User: The target is a thioredoxin domain-containing protein from Bacteroidota, and the binder is an antibody Fv.

Target: MEKYTMKNYSFIIIAFVFLTLIAEPANGQNFSQIRMTDLEKILSAKEDKLLVVNFWATWCPPCVKELPHFQKVAKEYNKEKVLFLLVSIDFPSQIDSHLRPFLKKNNVALDVALMMDTDQNEWIDKVDPSWQGNIPVTLMLNNVKKTRKFHSGDLDETELRNMINSLL

Starting design: VH: QVQLVESGGGLVKPGGSLRLSCAASGFTFSDTKMSWVRQAPGKGLEWVGRIKTKTNSYTTDYAAPVKGRFTFSRDDSKNTLYLQMSSLKTEDTALYYCTTDPPYGEDSPEDFEYWGQGTLVTVSS VL: DIQMTQSPSSLSASVGDRVTITCRASQSIGFLLNWYQQKPGKAPKFLIYAAMQLAGGVPSRFRGSGSGTDFTLTISSLQPEDFATYYCQQYRRKRYTFGQGTKVEIK

Co-folded model of the target and the binder:
């Protein structure tokens, strides 16, 4: 029952090393494995960049529907100004059966992290107190400009673009 | 094999006290959050509360009807869960189950939620 | 506390029938819903977690669906061993709550 631990990770996600979590040309089959403490560090980063954090799962149809919109829209922004992170809540037991095949099939180029804390009711409120436990949800924030928006539900390209632009 | 065995049920008068025990075996009890669930005769299931592990500082959560009257504890060296009941009311009459309260979606979902067979508490004058 | 309301409270069905049970939450719980099966005189059996994920050993004729406030348990072809009472249970909040149960009886 306690087979997943943070000690199996070779590095911790920190905003200033955020991009090192992508497997450099490793075909989008790679992702970092994070706990809520790692996510808290990412969300508290003091860089003048808009962080766009999307919570999703491979078993979530509206999440899957919106994913191409995120990938397309992300290409329209300077990575020095806007950073995307896709946080999967797929179960750790589904890494090889669901998550890795999905990332490969869909050519996912955005940074992906898997949330290893499966007690969702222990950490969901820490991300945003208005989050009711549904997915997809998208958190956008810049701790330097002190901007923040939490969006519940899927986003199309126009909605996503408008929301990002409103927070730049 | 995982086994949970409740004991300590019986007849008690309103306002009385009773202590239930749950003996656990077949899994790593000290790493497992535990819950109590009750079922009044002929009625549905009602969650009573939970006690977490040492790494969670043994924190507890209680259902509203029992908060302040029931106290959970555990002895990890004896693989035993306890429920101390006080100020008992007739509406506390129920079959009391102990259960595991694991994180869902762990490495293997098989066999990660187990229930005892229950111990009957009857509160009647 | 979040109230869970099941419908119907009971139903009669024959072996082979498709059975649908609904569960409604008083506020959104996302996907954080369990289903349990309880036969007379037995402890409840864990059936479904995360609204739609089958617990180990649960036959594929069981299917959970829904999110937010409205959830469904479907048994695609009822078997003799499926005559039982079914409960939904939310775990979005620390104070878990069950639905009142749906009794599935032989017609």
């Amino acid at each position: 029952m306690e087979k997943y631990t943070m000690k199996n990770y070779s590095f911790i996600i920190i905003a200033f090393v955020f991009l090192t979590l992508i497997a450099e040309p490793a075909n989008g089959q790679n992702f970092s494995q994070i706990r809520m403490t790692d996510l808290e560090k990412i969300l508290s980063a003091k860089e003048d960049k808009l962080l766009v954090v999307n919570f999703w799962a491979t078993w979530c149809p509206p999440c899957v529907k919106e994913l191409p919109h995120f990938q397309k829209v992300a290409k329209e922004y300077n990575k020095e100004k806007v950073l995307f992170l896709l946080v999967s809540i797929d179960f750790p037991s589904q890494i090889d059966s669901h998550l890795r095949p999905f990332l490969k099939k869909n050519n996912v180029a955005l940074d992906v992290a898997l949330m290893m804390d499966t007690d969702q009711n222990e950490w969901i409120d820490k991300v945003d107190p208005s989050w009711q436990g549904n997915i997809p949800v998208t958190l956008m924030l810049n701790n330097v400009k002190k901007t923040r928006k939490f969006h519940s539900g899927d986003l199309d390209e126009t909605e996503l673009r408008n929301m990002i632009n409103s927070l730049l | 094999q995982v086994q949970l065995v409740e004991s300590g049920g019986g007849l008690v008068k309103p306002g009385g006290s009773l202590r239930l025990s749950c003996a656990a075996s077949g899994f790593t009890f000290s790493d497992t959050k535990m819950s109590w669930v009750r079922q009044a005769p002929g009625k549905g299931l009602e969650w009573v509360g939970r006690i977490k592990t040492k790494t969670n500082s043994y924190t507890t959560d209680y259902a509203a009807p029992v908060k302040g009257r029931f106290t959970f504890s555990r002895d990890d060296s004896k693989n035993t869960l306890y429920l101390q009941m006080s100020s008992l009311k007739t509406e506390d009459t129920a079959l009391y189950y102990c259960t595991t309260d694991p994180p869902y979606g762990e490495d293997s979902p098989e066999d990660f939620e187990y229930w005892g067979q229950g111990t009957l508490v009857t509160v009647s004058s | 506390d979040i109230q869970m309301t099941q419908s119907p409270s009971s139903l009669s069905a024959s072996v082979g029938d498709r059975v649908t049970i609904t569960c409604r939450a008083s506020q959104s719980i996302g996907f954080l819903l369990n289903w349990y099966q309880q036969k007379p005189g037995k402890a409840p059996k864990f059936l479904i977690y995360a609204a739609m994920q089958l617990a180990g050993g649960v036959p594929s004729r069981f299917r959970g669906s829904g999110s937010g406030t409205d959830f469904t348990l479907t048994i695609s072809s009822l078997q003799p061993e499926d005559f039982a009472t079914y409960y939904c249970q939310q775990y979005r909040r620390k104070r878990y709550t069950f639905g009142q149960g749906t009794k599935v009886e032989i017609k």

Where is the site?

Reply: It spans target loops carrying W59, I89, F91 to Q94, T118, D119 and W131 to I135, plus a helix from Q120 to D125. Numbering runs sequentially along each chain, and binder residues are marked heavy or light. All structures and binding effects here are computed estimates awaiting experimental confirmation.

User: Which direction does binding move with heavy N56K and S108G?

Reply: Sharply upward, by prediction, making this the current lead. Heavy position 56 has no stable target contact before or after. Heavy G108, in CDR-H3, grazes target F91, S93 and T118, whereas serine has no lasting contact. Glycine may let the loop settle closer, but neither mutation is tested alone.

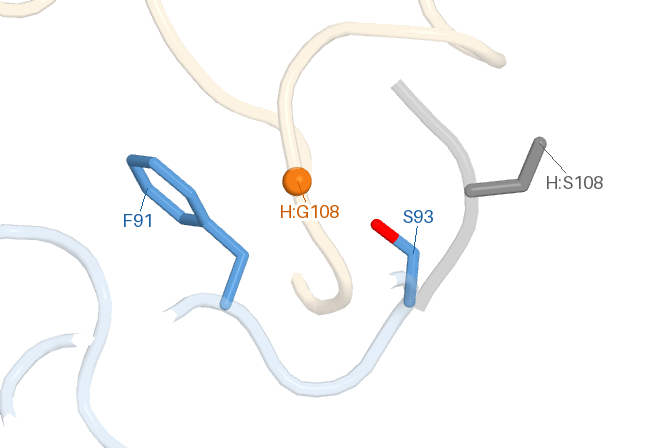
Heavy S108G near target F91 and S93, with the old side chain gray, the new residue orange and the target blue. These views use one predicted model apiece and draw its polar contacts as dashes; some don't hold up in repeat predictions, and the text doesn't count them.

User: Would adding heavy E106R, heavy D107S and light Q53H make a stronger or weaker candidate?

Reply: Stronger, the predictions suggest, so it becomes the current lead. Heavy position 106 trades a salt bridge with target R35 for one with D117, although R35 is now a nearby like charge. Heavy S107 gives up the aspartate's hydrogen bonds to target S93. Light H53 retains contact with target W59 and adds F91, plausibly because its ring suits these aromatics.

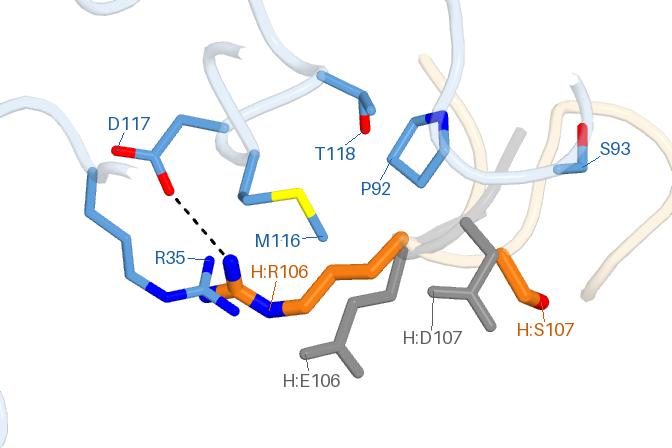
Heavy E106R and D107S near target R35, S93 and D117.

User: Up, down or flat: how do heavy P103Y and light S28Q affect binding?

Reply: Far down, as modelled, so the current lead stays. Old and new residues alike rest against target D119 and Q132, respectively. Elsewhere, light F31 loses target Q120, while heavy K33 gains a salt bridge to E122. These shifts hardly explain so large a drop.

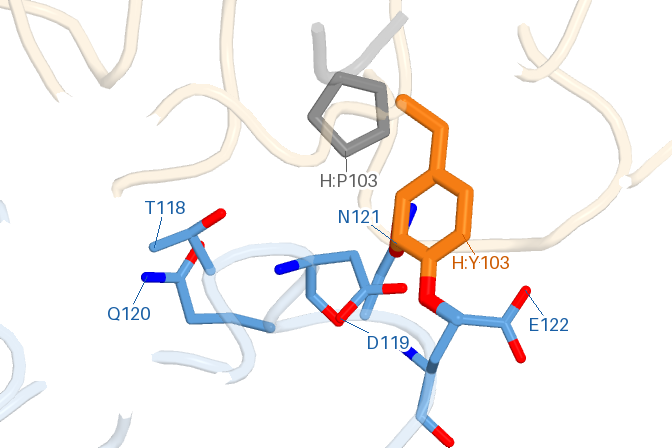
Heavy P103Y beside target T118 through E122.

User: Does combining heavy S107N with light F31L and L32I improve binding, or is it a liability?

Reply: It's a large predicted liability and is discarded. Light F31, in CDR-L1, nestles among target W59, I89, Q120, G133 and I135; leucine keeps only W59 and I135 and loses the backbone hydrogen bond to G133. Light I32 also surrenders packing against target N121. Heavy N107 hydrogen-bonds to target S93, apparently too little to offset the poorer fit.

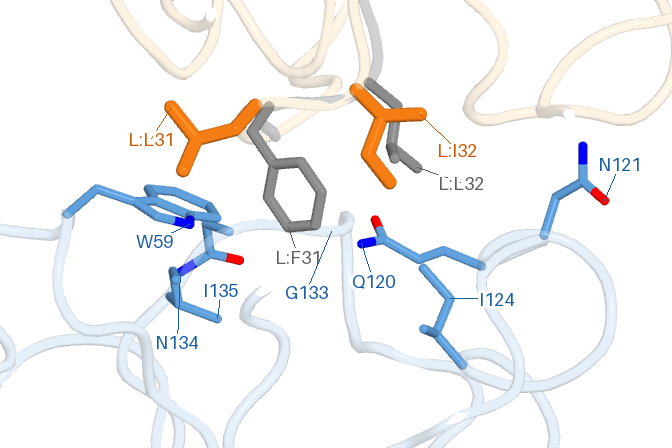
Light F31L and L32I near target W59, N121, G133 and I135.

User: What consequence do heavy K33F, heavy P103V and light Y91T have?

Reply: Predicted binding becomes much weaker, and none is kept. Light Y91 packs against target N121 and forms a backbone hydrogen bond to it, while the smaller threonine only brushes it. Heavy position 103 shifts from target D119 to N121, and heavy F33 loses lysine's faint contact with E122. Light F31 also loses contacts, so the damage may be shared.

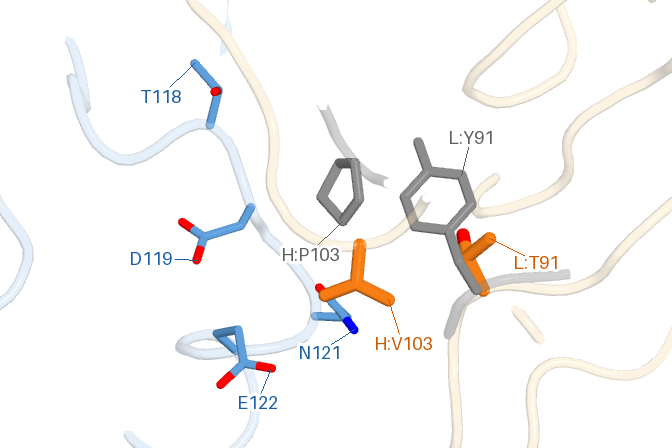
Heavy P103V and light Y91T near target D119 and N121.

User: Would you keep or drop heavy P103I with light H53Q?

Reply: Drop it; binding is expected to suffer. Heavy I103 exchanges packing against target D119 for a backbone hydrogen bond to T118. Light Q53 keeps target W59 but loses F91, and light L32 and Y96 lose their contacts with N121. This fits a preference for histidine, proline or both.

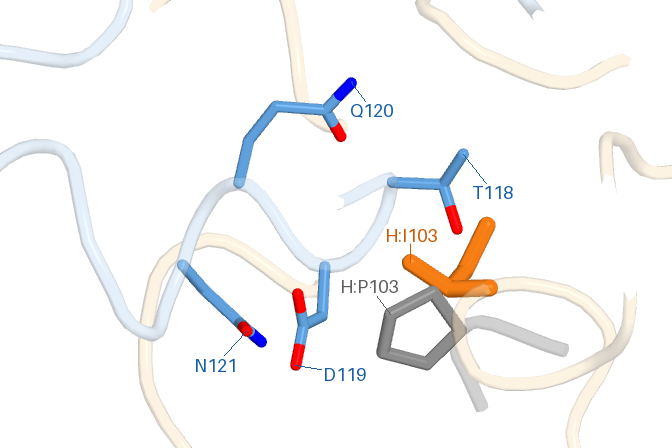
Heavy P103I beside target T118 through N121.

User: Which way does binding move with heavy Y104D?

Reply: Downward, by prediction, so tyrosine stays. It has no persistent target contact in the current lead, whereas aspartate sits against target D119. Repulsion between the two acids is a likely cause.

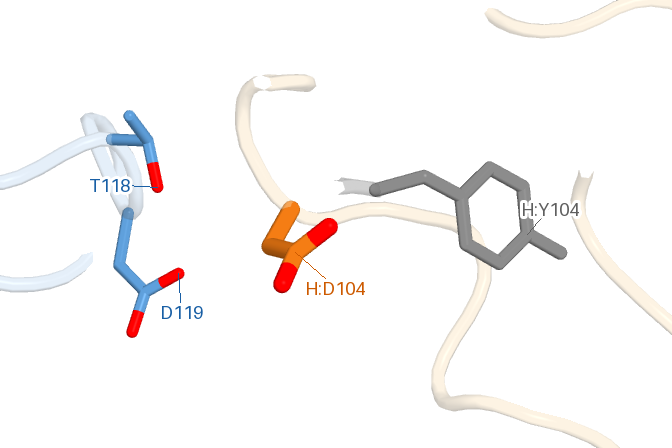
Heavy Y104D beside target T118 and D119.

User: Would heavy F112K make a stronger or weaker candidate?

Reply: Stronger, as computed, and this step gives the new current lead. Neither residue has a stable target contact. However, heavy K33 gains salt bridges to target D119 and E122, and heavy Y104 gains a backbone hydrogen bond to T118, while heavy P103 leaves D119. The benefit seems indirect, perhaps through repositioning CDR-H3.

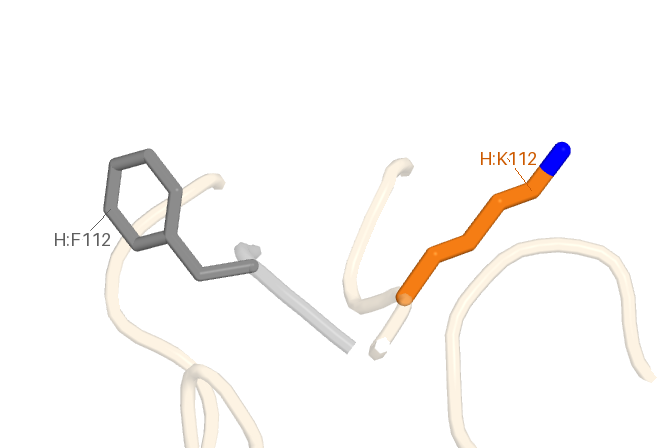
Heavy F112K, with no target residue close enough to draw.

User: Up, down or flat for light Y49W with Y96F?

Reply: Down, in the predictions, so neither carries forward. Either aromatic at light framework position 49 lies against target F91. Light F96 lacks tyrosine's hydroxyl and loses the hydrogen bond to target N121. That may contribute, as may the lost packing of light A50 against target F91 and light Y91 against N121.

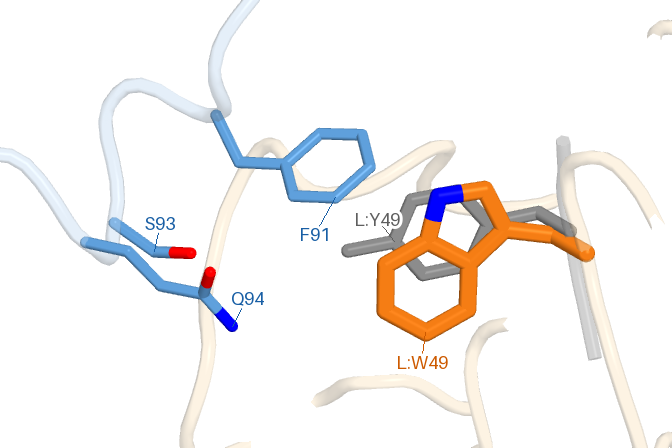
Light Y49W near target F91, S93 and Q94.

User: Is heavy D111M with light I29D and Y49N an improvement or a liability?

Reply: A serious liability for modelled binding, leaving the current lead unchanged. Small, polar light N49 loses tyrosine's packing against target F91. Heavy M111 loses a glancing contact with target S93, while light position 29 skims Q132 either way. Heavy G105 also loses its hydrogen bonds to target S93, suggesting a looser hold on that loop.

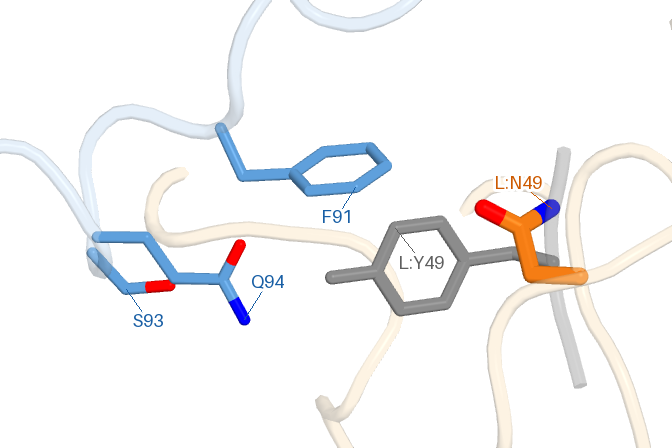
Light Y49N near target F91, S93 and Q94.

User: What does heavy G105M do to binding?

Reply: It is predicted to weaken it, so glycine stays. Glycine's backbone hydrogen-bonds to target S93; methionine loses those bonds and merely grazes T118. Heavy K33 also loses its salt bridge to target E122. The loop probably needs glycine's small size or flexibility here.

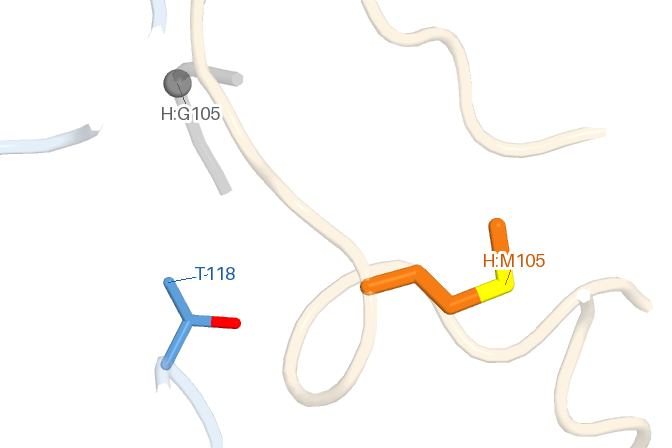
Heavy G105M near target T118.

User: Keep or drop heavy D101G with R106L?

Reply: Drop it; computed binding suffers. Heavy G101 removes a negative charge near target D119, and heavy L106 packs against R35, whereas arginine now just brushes T118. Both look reasonable locally, but heavy Y104 loses target T118 and heavy G105 loses its backbone pairing with S93. Rearranging the loop may cost more than it gains.

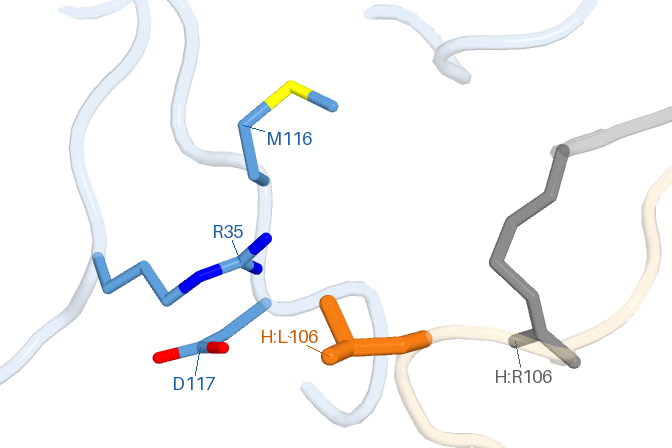
Heavy R106L near target R35, M116 and D117.

User: Where does binding go with heavy K52R plus light G30R and F31G?

Reply: Steeply downward, by prediction, so all are discarded. In the current lead, heavy K52 forms a salt bridge with target E122, light G30 pairs backbones with Q132, and light F31 fills the patch around W59. The variant cannot be placed reliably, so its contacts are unknown, though losing the ring is a plausible cause.

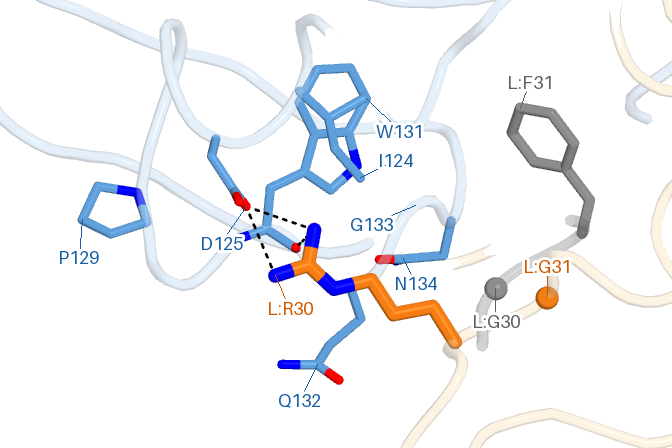
Light G30R and F31G with target W131 through N134.

User: Stronger or weaker with heavy R106E plus light H53Q and R92Q?

Reply: Much weaker, the predictions suggest, and the current lead stands. Light R92, in CDR-L3, forms a salt bridge with target D125, packs against I124 and Q132, and hydrogen-bonds to the W131 and Q132 backbones. The variant sits differently, with neutral light Q92 meeting target W59 and G133 instead. Light Q53 loses contact, and new hydrogen bonds from heavy E106 to target S93 and T118 apparently cannot compensate.

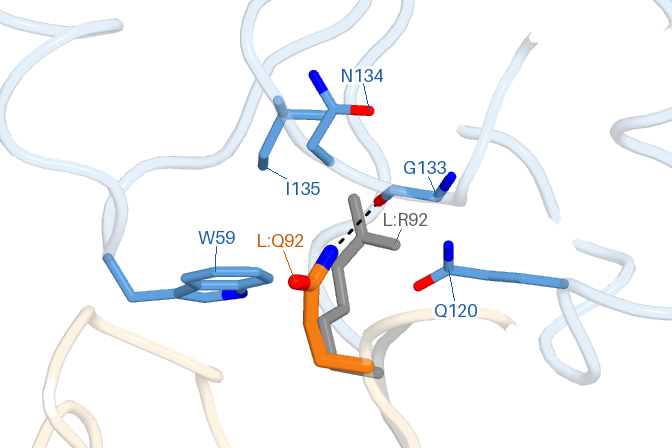
Light R92Q near target W59 and G133.

User: Up, down or flat with light G30K and Y96F?

Reply: Far down, as computed, so neither is kept. Light G30 and Y96 hydrogen-bond to target Q132 and N121, respectively, but the variant yields no trustworthy arrangement for comparison. Light Y96F appears in an earlier step with a smaller loss, which casts suspicion on lysine without isolating it.

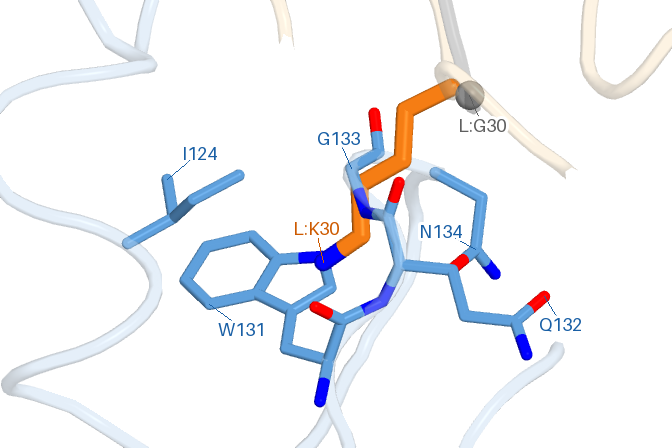
Light G30K with target W131, Q132 and G133.

User: Which design comes out best overall?

Reply: The one carrying heavy N56K, E106R, D107S, S108G and F112K with light Q53H. Its interface is confidently modelled, and its predicted binding is far better than the starting design's.

Final design: VH: QVQLVESGGGLVKPGGSLRLSCAASGFTFSDTKMSWVRQAPGKGLEWVGRIKTKTKSYTTDYAAPVKGRFTFSRDDSKNTLYLQMSSLKTEDTALYYCTTDPPYGRSGPEDKEYWGQGTLVTVSS VL: DIQMTQSPSSLSASVGDRVTITCRASQSIGFLLNWYQQKPGKAPKFLIYAAMHLAGGVPSRFRGSGSGTDFTLTISSLQPEDFATYYCQQYRRKRYTFGQGTKVEIK

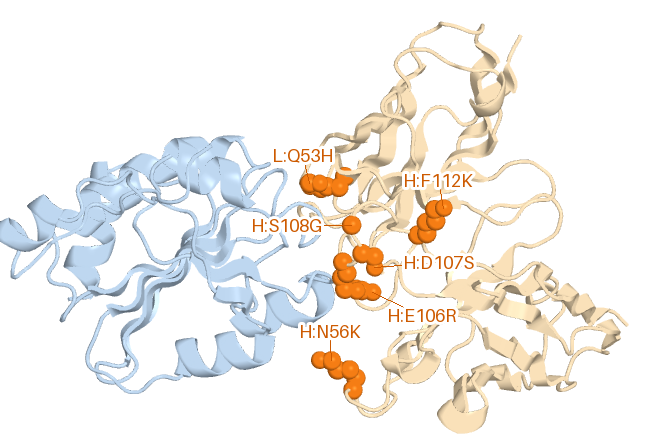
The final complex, with the target pale blue, the binder pale orange and side chains differing from the start as orange spheres.

User: What does this target want from a binder?

Reply: The predictions favor rings against its hydrophobic loops: light F31 among target W59, I89 and I135, light Y49 on F91, and light H53 on W59 and F91. They favor positive side chains facing its acids, with heavy K33 at target D119 and E122, heavy K52 at E122, and light R92 and R93 at D125. Light L32, Y91 and Y96 hold target N121 through packing and hydrogen bonds.

They also favor glycine where backbones meet, at heavy 105 and probably light 30, and lysine at heavy 112, away from direct contact. They argue against an acid at heavy 104 and bulk at heavy 105. Shrinking the light-chain aromatics, neutralizing light R92 and replacing heavy P103 also look unfavorable, though that evidence comes only from combined mutations.